Edits to a minibinder against a DUF1579 protein

The starting design is a 68-residue minibinder whose second and third helices rest on the strands and loops of its target, a DUF1579 domain-containing protein from Gammaproteobacteria.

Target sequence: MQLLKIAGLLVCFGVVSLHAEEHPKISERPEVLKALDGDWVMSGDVMGKPVTYRMNAGPTLQGTFTEIHMDDVQVPSQYEARVLIGYDSESSTIIAHWLDSFGAKYSVPHGTGGVTDNSIQFSIPYGAASTFRDTFTYNPETNTWVFVLESSKADGTWKHFARYDVYRPKQGANKSMQPTTSAPAG

Starting design: MKKNYTREEMIELAEELLPTFRHYIPAFANIFGQDPDNFDFDKMSDEDLDIMLDWMLDFREQQRAAQQ

Predicted starting complex, target first:
């Protein structure tokens, strides 16, 4: 009995210690991606129409990606997304997969881009005639973000699609900052 | 509103352009309160129809420029 318990414990320790292979450092998430971590409110517009989402972000896939989960505050929710952002330190690039409640057919392809100290930018080529450019800008003084989503135009400029102001929720966020007057059912 | 178009002309143009907008259809349906499989432009306000058409026309121009 004692030898079997000791042998099982030693095998577990020995295997764990010997399997700590040091790969070349896996890319640690850049600080700007870590700044997304936690709970947020997204408040802004899509094509001029007001929207509000709850947002949560954090490391996933053993810290190799950041996942952003956003969900419309309406009941029932009218939109949900999970955005996975991965960083490659060797190329200094990111990829971004935008998966949403419109379904698998509309959740491809992934985007590519990069980061700066206070921004994340990537482009998603959704079709031959349309590329989306997404810019997430961090303000460390206020601990807030602005997300700007834009669509390419023929003249080489960018058209506004969506803008979100992204800020930490207050305690009691369930008490809702919905419009204070009743709106007609949509 | 497009200054040179009646509402009926705008609806006809939106119906013509909608298949070109295929990858935006779910977003438009969500934002404008439409069924993505059966858009009803007659239920849209003039303001919403104008916003959607501006998107459709800009998308068409980008498609044309990409083919040149």

Helix 2 lies against target Met47, Phe102 and Tyr106, while helix 3 reaches Ser152, Lys159 and Phe161. All structures and outcomes here are computed predictions, with no binding measured. Three-letter names denote target residues unless marked as the binder's. Each variant is made from, and compared with, the template, meaning the best design so far.

1. Problem: Binder histidine 23 grazes Tyr106, and asparagine 30 rests on Gln78 and Phe102. Does changing histidine 23 to glutamine and asparagine 30 to tyrosine help or hurt predicted binding? Solution: It helps, and this becomes the template. Glutamine settles against Tyr106, while tyrosine keeps the old contacts, adds Tyr79 and hydrogen-bonds to Tyr53. Its ring probably suits this aromatic patch, though either edit could contribute.

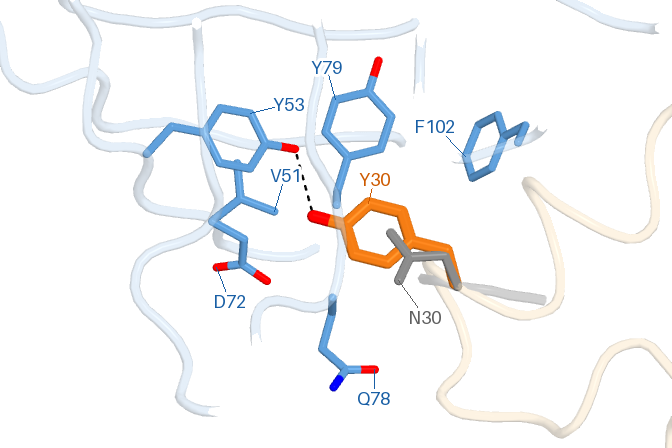
Asparagine 30 to tyrosine, with the old side chain gray, the new one orange, and target residues including Tyr53, Tyr79 and Phe102 blue. Here and below, any dashes link polar atoms that lie close in one sampled model; the discussion ignores those that don't recur across predictions.

2. Problem: Glutamine 23 touches Tyr106, and tryptophan 55 spans Met47, Ser151, Lys159, His160 and Phe161. Can a variant with glutamine 23 to proline and tryptophan 55 to phenylalanine out-bind the template? Solution: No, it is predicted to fall short. Proline hardly reaches Tyr106, and phenylalanine gives up Ser151 and His160. Reduced packing or proline's backbone constraints may be responsible.

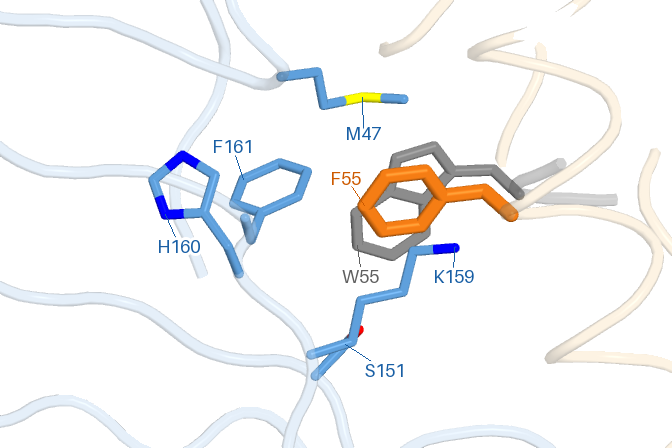
Tryptophan 55 to phenylalanine, beside target Met47, Lys159 and Phe161.

3. Problem: Isoleucine 51 brushes Met47, and aspartate 54 has a backbone hydrogen bond to Lys159. Are isoleucine 51 to tyrosine and aspartate 54 to asparagine likely to strengthen binding? Solution: No, they are predicted to weaken it greatly. Tyrosine hydrogen-bonds to the backbone of Met47 and Gly48, but asparagine loses steady contact. Removing negative charge near Lys159, or crowding binder Trp55, may outweigh the gains.

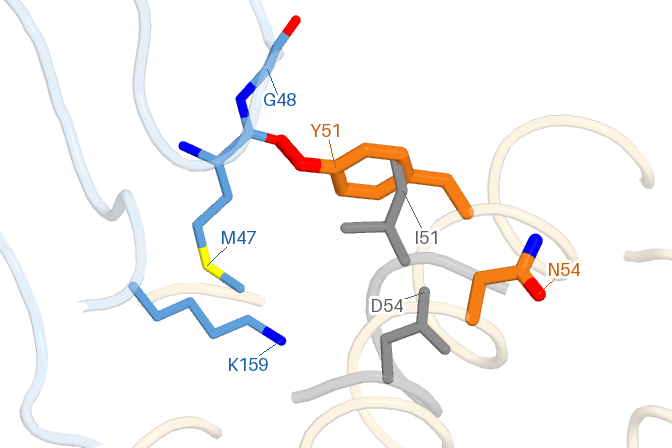
Isoleucine 51 to tyrosine and aspartate 54 to asparagine, near target Met47, Gly48 and Lys159.

4. Problem: Tyrosine 24 skims Ser130, and tryptophan 55 still lies between Met47 and Phe161. Briefly: tyrosine 24 to phenylalanine, tryptophan 55 to phenylalanine, and predicted binding? Solution: It improves, and both edits are kept. Both rings meet Tyr126, and position 55 also reaches Phe132, suggesting a snugger aromatic cluster. Variant 2 shares the edit at 55, so the accompanying edit matters.

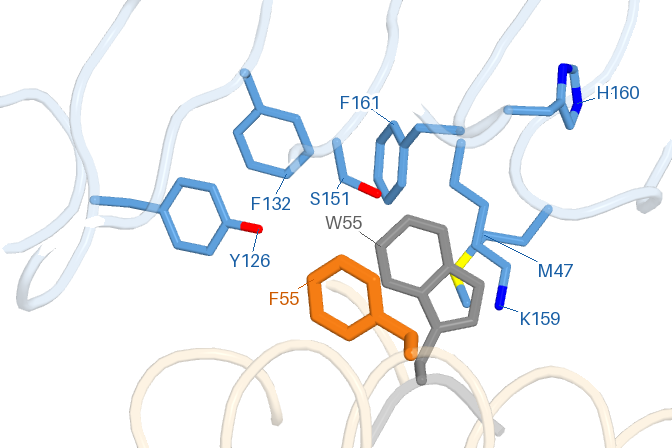
Tryptophan 55 to phenylalanine, among target Met47, Tyr126 and Phe132.

5. Problem: Phenylalanine 55 contacts Met47, Tyr126, Phe132 and Ser151, while aspartate 58 touches Lys153 and salt-bridges Lys159. Do phenylalanine 55 to glycine and aspartate 58 to alanine help or hurt? Solution: They hurt predicted binding badly. The binder shifts, with glycine scarcely touching the target and alanine merely resting on Lys159. Losing both nonpolar bulk and a charge pair probably unseats helix 3.

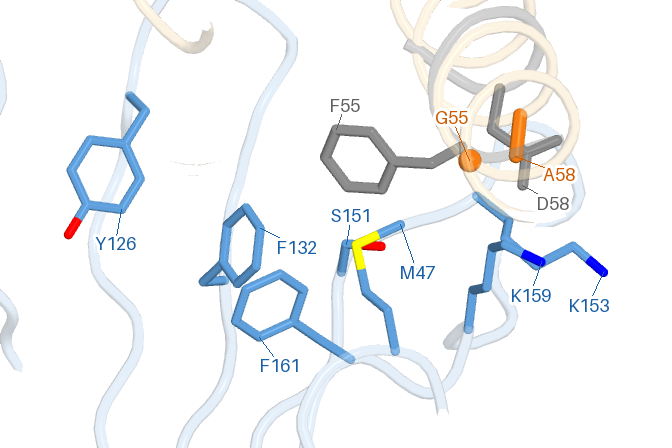
Phenylalanine 55 to glycine and aspartate 58 to alanine, near target Met47 and Lys159.

6. Problem: Isoleucine 31 contacts Val46, Met47, Lys49 and Phe161, and glutamine 62 hydrogen-bonds to Ser130 and Ser152. Can a variant with isoleucine 31 to valine and glutamine 62 to leucine out-bind the template? Solution: No, the prediction is a tie. Valine loses Phe161, and leucine packs against both serines without hydrogen bonds, suggesting those bonds are dispensable.

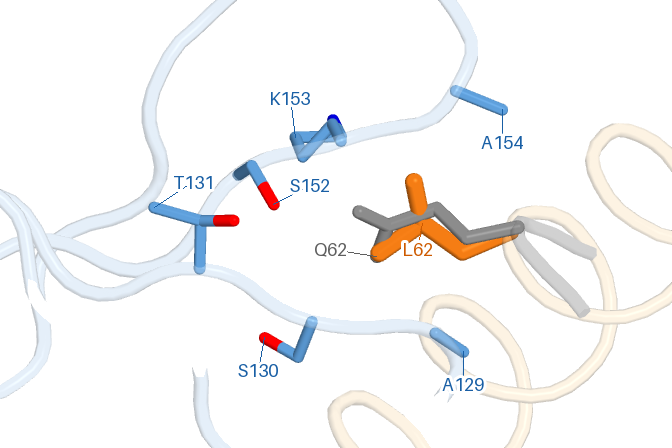
Glutamine 62 to leucine, beside target Ser130 and Ser152.

7. Problem: Phenylalanine 32 leans on Lys49, and glutamine 62 bonds to Ser130 and Ser152. Are phenylalanine 32 to tryptophan and glutamine 62 to aspartate likely to strengthen binding? Solution: No, much weaker binding is expected. Tryptophan adds Met47, while aspartate leaves both serines and bonds to the Ala154 backbone. A short, charged group may fit poorly there, although tryptophan's bulk could also interfere.

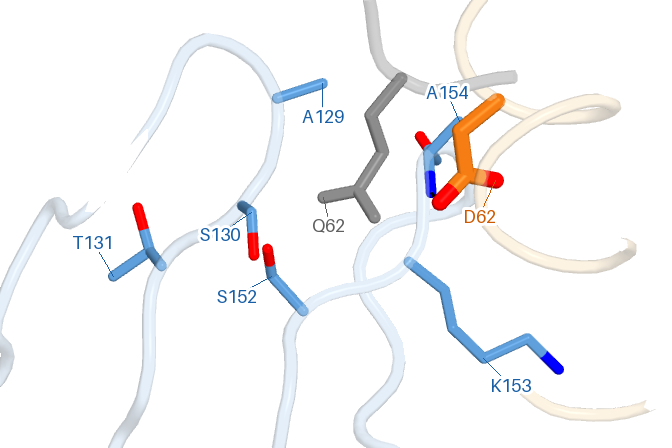
Glutamine 62 to aspartate, near target Ser152, Lys153 and Ala154.

8. Problem: Alanine 27 touches Phe102, phenylalanine 59 covers Tyr126, Gly127 and Ser130, and glutamine 62 bonds to both serines. Briefly: alanine 27 to methionine, phenylalanine 59 to glutamine, glutamine 62 to leucine, and predicted binding? Solution: No clear effect. Methionine adds Phe161, glutamine 59 hydrogen-bonds to Ser130, and leucine preserves the packing. These gains may offset the lost ring contacts.

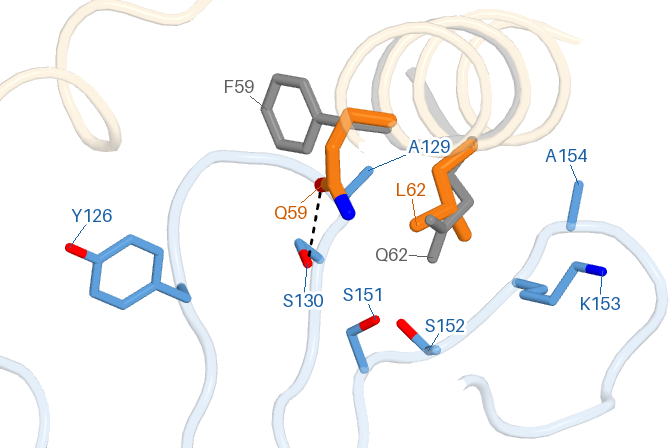
Glutamine 62 to leucine and phenylalanine 59 to glutamine, near target Tyr126, Ser130 and Ser152.

9. Problem: Tyrosine 30 hydrogen-bonds to Tyr53 and Asp72, and isoleucines 31 and 51 both touch Met47. Do tyrosine 30 to serine, isoleucine 31 to glutamine and isoleucine 51 to valine help or hurt? Solution: They hurt modelled binding severely. Serine retains only Phe102, glutamine loses Lys49 and Phe161, and valine hardly reaches Met47. The combined losses probably loosen the interface.

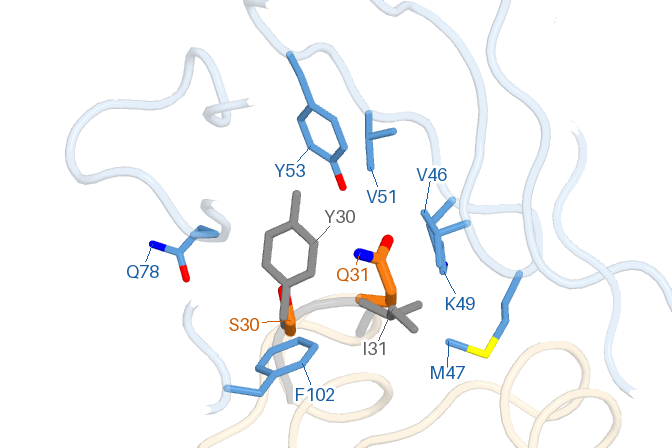
Tyrosine 30 to serine and isoleucine 31 to glutamine, near target Met47, Tyr53 and Phe102.

10. Problem: Binder Tyr30 bonds to Tyr53 and Asp72, binder Phe55 meets Met47 and Phe132, and binder Gln62 bonds to both serines. Can a variant with tyrosine 30 to asparagine, phenylalanine 55 to valine and glutamine 62 to threonine out-bind the template? Solution: No, it is predicted to fall far short. The binder moves, asparagine loses both bonds, valine keeps only Met47, and threonine bonds to the Ser152 and Ala154 backbone. The smaller side chains probably underfill their sites.

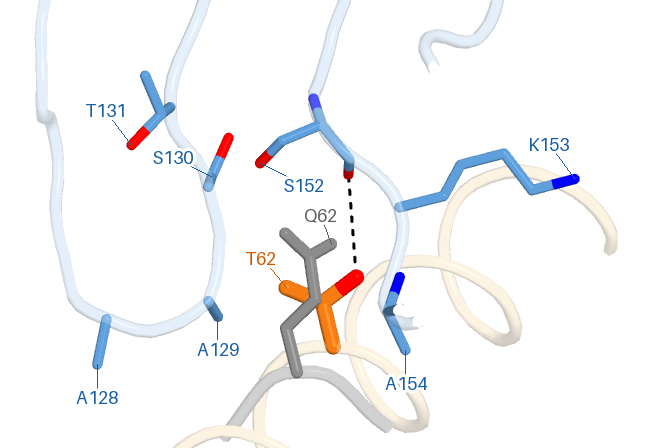
Glutamine 62 to threonine, beside target Ala129, Ser152 and Ala154.

11. Problem: Isoleucine 31 reaches Met47 and Phe161, phenylalanine 59 covers Tyr126, and glutamine 62 bonds to both serines. Are isoleucine 31 to valine, phenylalanine 59 to glutamine and glutamine 62 to leucine likely to strengthen binding? Solution: Yes, stronger binding is predicted, and all three enter the template. Valine keeps Met47, glutamine 59 hydrogen-bonds to Ser130, and leucine lies on Ala129, Ser130 and Ser152. Only the edit at 59 separates this from variant 6, so a polar partner for Ser130 seems useful, though variant 8 shows that context matters.

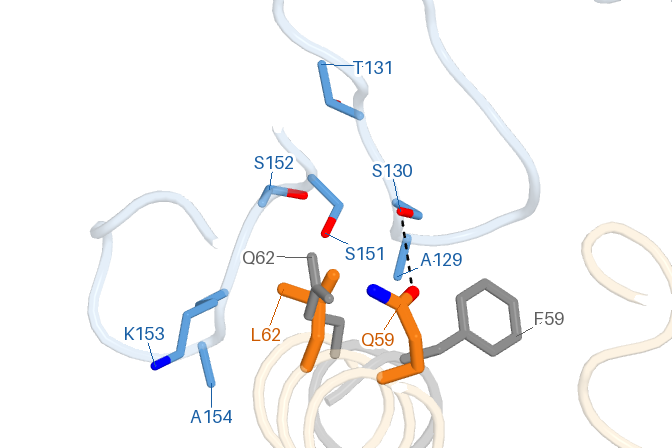
Glutamine 62 to leucine and phenylalanine 59 to glutamine, near target Ala129, Ser130 and Ser152.

12. Problem: Proline 26 sits against Phe102 and Tyr106, phenylalanine 28 touches Met47, and methionine 52 has no lasting contact. Briefly: proline 26 to asparagine, phenylalanine 28 to leucine, methionine 52 to isoleucine, and predicted binding? Solution: They impair it. Asparagine bonds to the Phe102 backbone but loses Tyr106, while leucine keeps Met47 and isoleucine gains nothing. Proline's nonpolar ring may suit the two aromatics better.

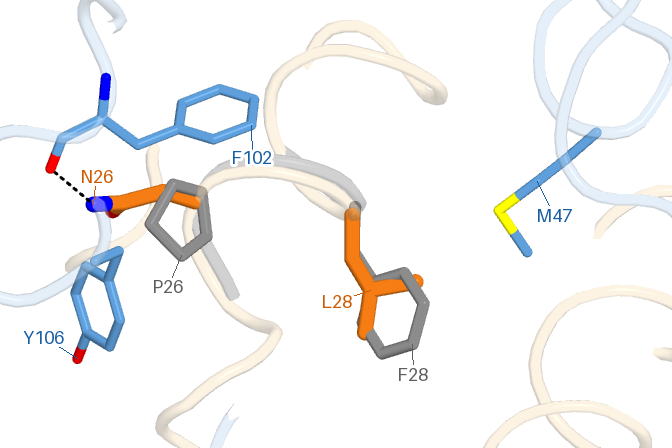
Proline 26 to asparagine and phenylalanine 28 to leucine, near target Met47, Phe102 and Tyr106.

13. Problem: Alanine 14 is off the interface, alanine 27 touches Phe102 and Phe161, and glutamine 63 grazes Ala129. Do alanine 14 to isoleucine, alanine 27 to methionine and glutamine 63 to tyrosine help or hurt predicted binding? Solution: Neither. Tyrosine picks up Ala128, but methionine only repeats alanine's contacts, so the extra bulk apparently adds little.

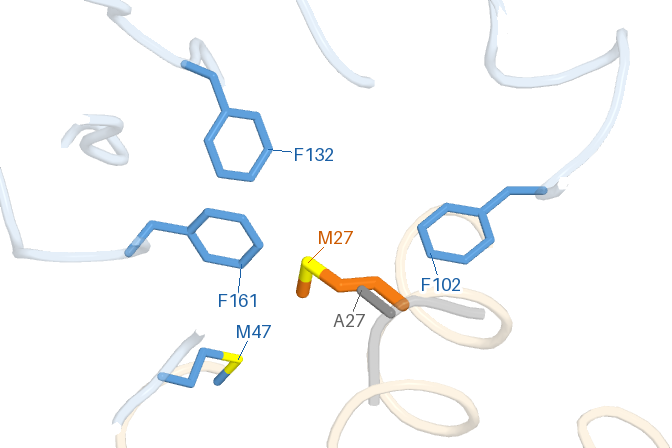
Alanine 27 to methionine, beside target Phe102 and Phe161.

14. Problem: Glutamine 23 contacts Tyr126, glutamine 59 bonds to Ser130, and glutamine 63 brushes Ala129. Can a variant with glutamine 23 to leucine, glutamine 59 to histidine and glutamine 63 to phenylalanine out-bind the template? Solution: No, its computed binding falls far short. Leucine adds Tyr106, phenylalanine finds no steady partner, and histidine switches its bonding to Ser151 and Ser152. Binder Leu62 loses Ser130 and Ser152, perhaps displaced by histidine.

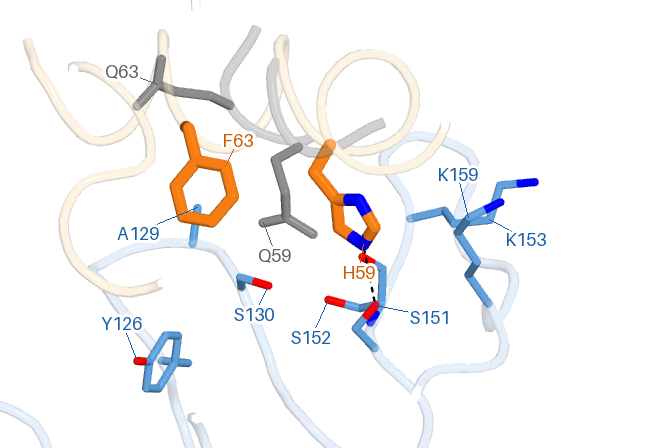
Glutamine 59 to histidine and glutamine 63 to phenylalanine, near target Ser130, Ser151 and Ser152.

15. Problem: Glutamate 12 is off the interface, arginine 22 skims Tyr106, and alanine 27 touches Phe102 and Phe161. Are glutamate 12 to alanine, arginine 22 to proline and alanine 27 to methionine likely to strengthen binding? Solution: No, they are predicted to be neutral. None gains a partner, which probably explains the tie.

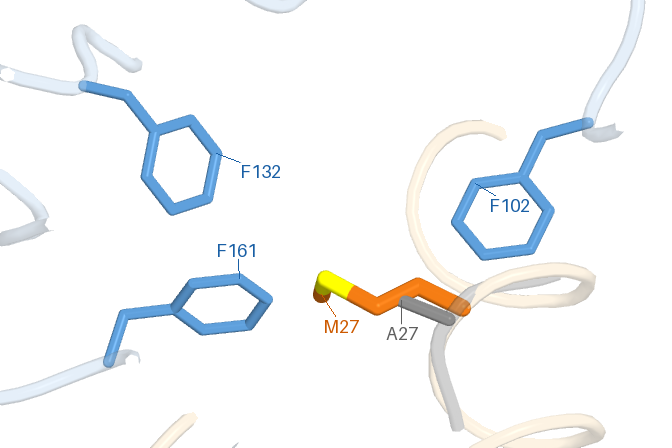
Alanine 27 to methionine, among target Phe102, Phe132 and Phe161.

16. Problem: Arginine 22 grazes Tyr106, phenylalanine 55 contacts Met47, Ser151, Lys159 and Phe161, and alanine 66 brushes Ala129. Briefly: arginine 22 to lysine, phenylalanine 55 to leucine, alanine 66 to asparagine, and predicted binding? Solution: No appreciable effect. Positions 22 and 66 stay marginal, and leucine keeps only Lys159. The contacts do not explain this tolerance.

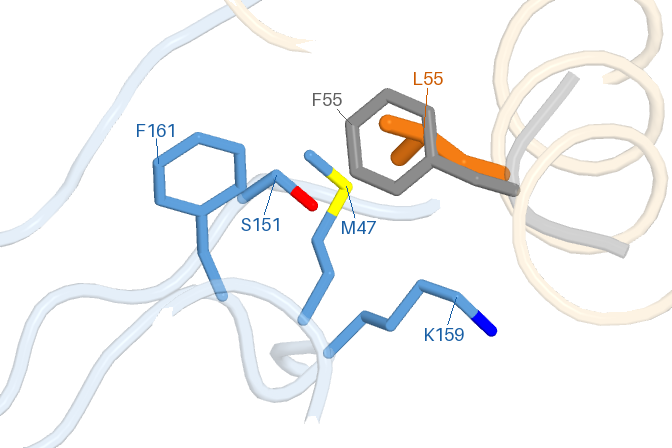
Phenylalanine 55 to leucine, beside target Met47, Lys159 and Phe161.

17. Problem: Glutamine 23 rests on Tyr126, and proline 26 on Phe102 and Tyr106. Do glutamine 23 to glutamate and proline 26 to lysine help or hurt? Solution: They hurt predicted binding greatly. Glutamate trades Tyr126 for a Lys105 salt bridge and hydrogen bonds to Tyr106, while lysine loses nearly all contact. The polar gains apparently cannot replace packing against aromatic rings.

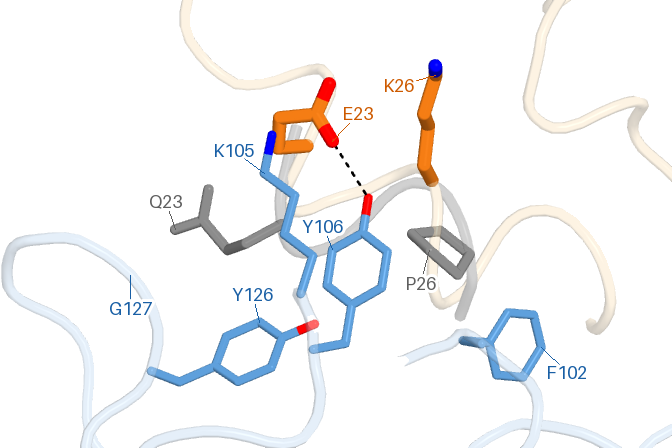
Glutamine 23 to glutamate and proline 26 to lysine, near target Phe102, Lys105 and Tyr106.

18. Problem: Tyrosine 30 nestles among Val51, Gln78, Tyr79 and Phe102 and bonds to Tyr53 and Asp72, while glutamate 61 skims Ala154. Can a variant with tyrosine 30 to serine and glutamate 61 to asparagine out-bind the template? Solution: No, it is predicted to fall far short. Serine manages only Phe102 and a bond to the Gln78 backbone. Position 61 remains marginal, so losing tyrosine is the likelier cause.

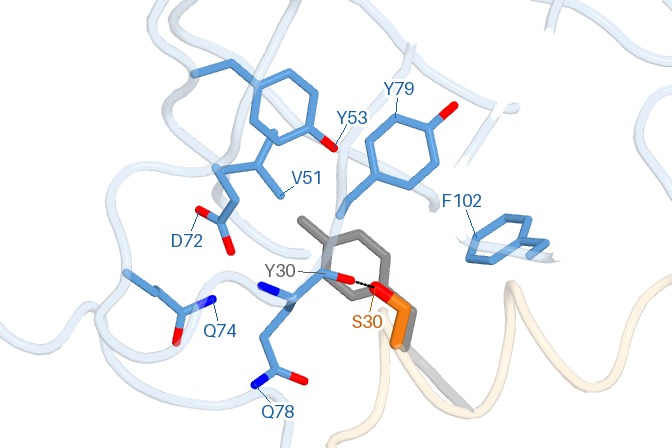
Tyrosine 30 to serine, among target Tyr53, Asp72, Gln78 and Phe102.

The best design is variant 11, predicted to bind far better than the start. It carries binder Gln23, Phe24, Tyr30, Val31, Phe55, Gln59 and Leu62.

Final design: MKKNYTREEMIELAEELLPTFRQFIPAFAYVFGQDPDNFDFDKMSDEDLDIMLDFMLDQRELQRAAQQ

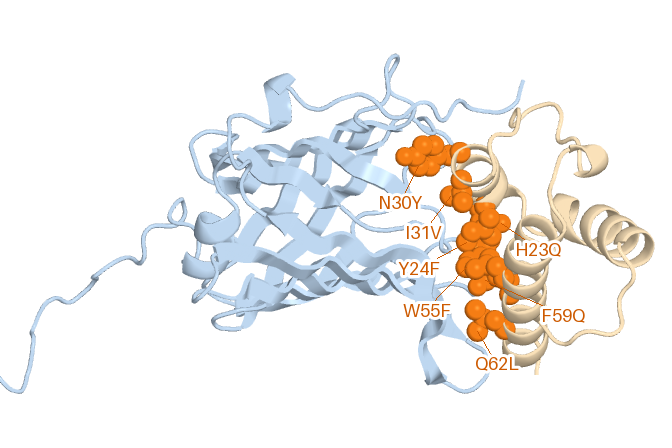
The final complex, with the target pale blue, the binder pale orange, and side chains that differ from the start as orange spheres.

Because edits came in groups, preferences at single positions are inferences. On binder helix 2, the predictions favor tyrosine at 30, with its ring in an aromatic patch and its hydroxyl available to Tyr53 and Asp72. They also favor glutamine at 23 and phenylalanine at 24 against Tyr126, proline at 26 against Phe102 and Tyr106, and nonpolar residues at 28 and 31 around Met47.

On helix 3, they favor a sizeable hydrophobic residue at 55 (phenylalanine, with leucine tolerated), aspartates at 54 and 58 facing Lys159, glutamine at 59 for Ser130, and leucine at 62 to span Ser130 and Ser152. They disfavor small side chains at 30, 55 or 62, neutralizing those aspartates, and placing charges at 23 and 26, even when new hydrogen bonds form in exchange.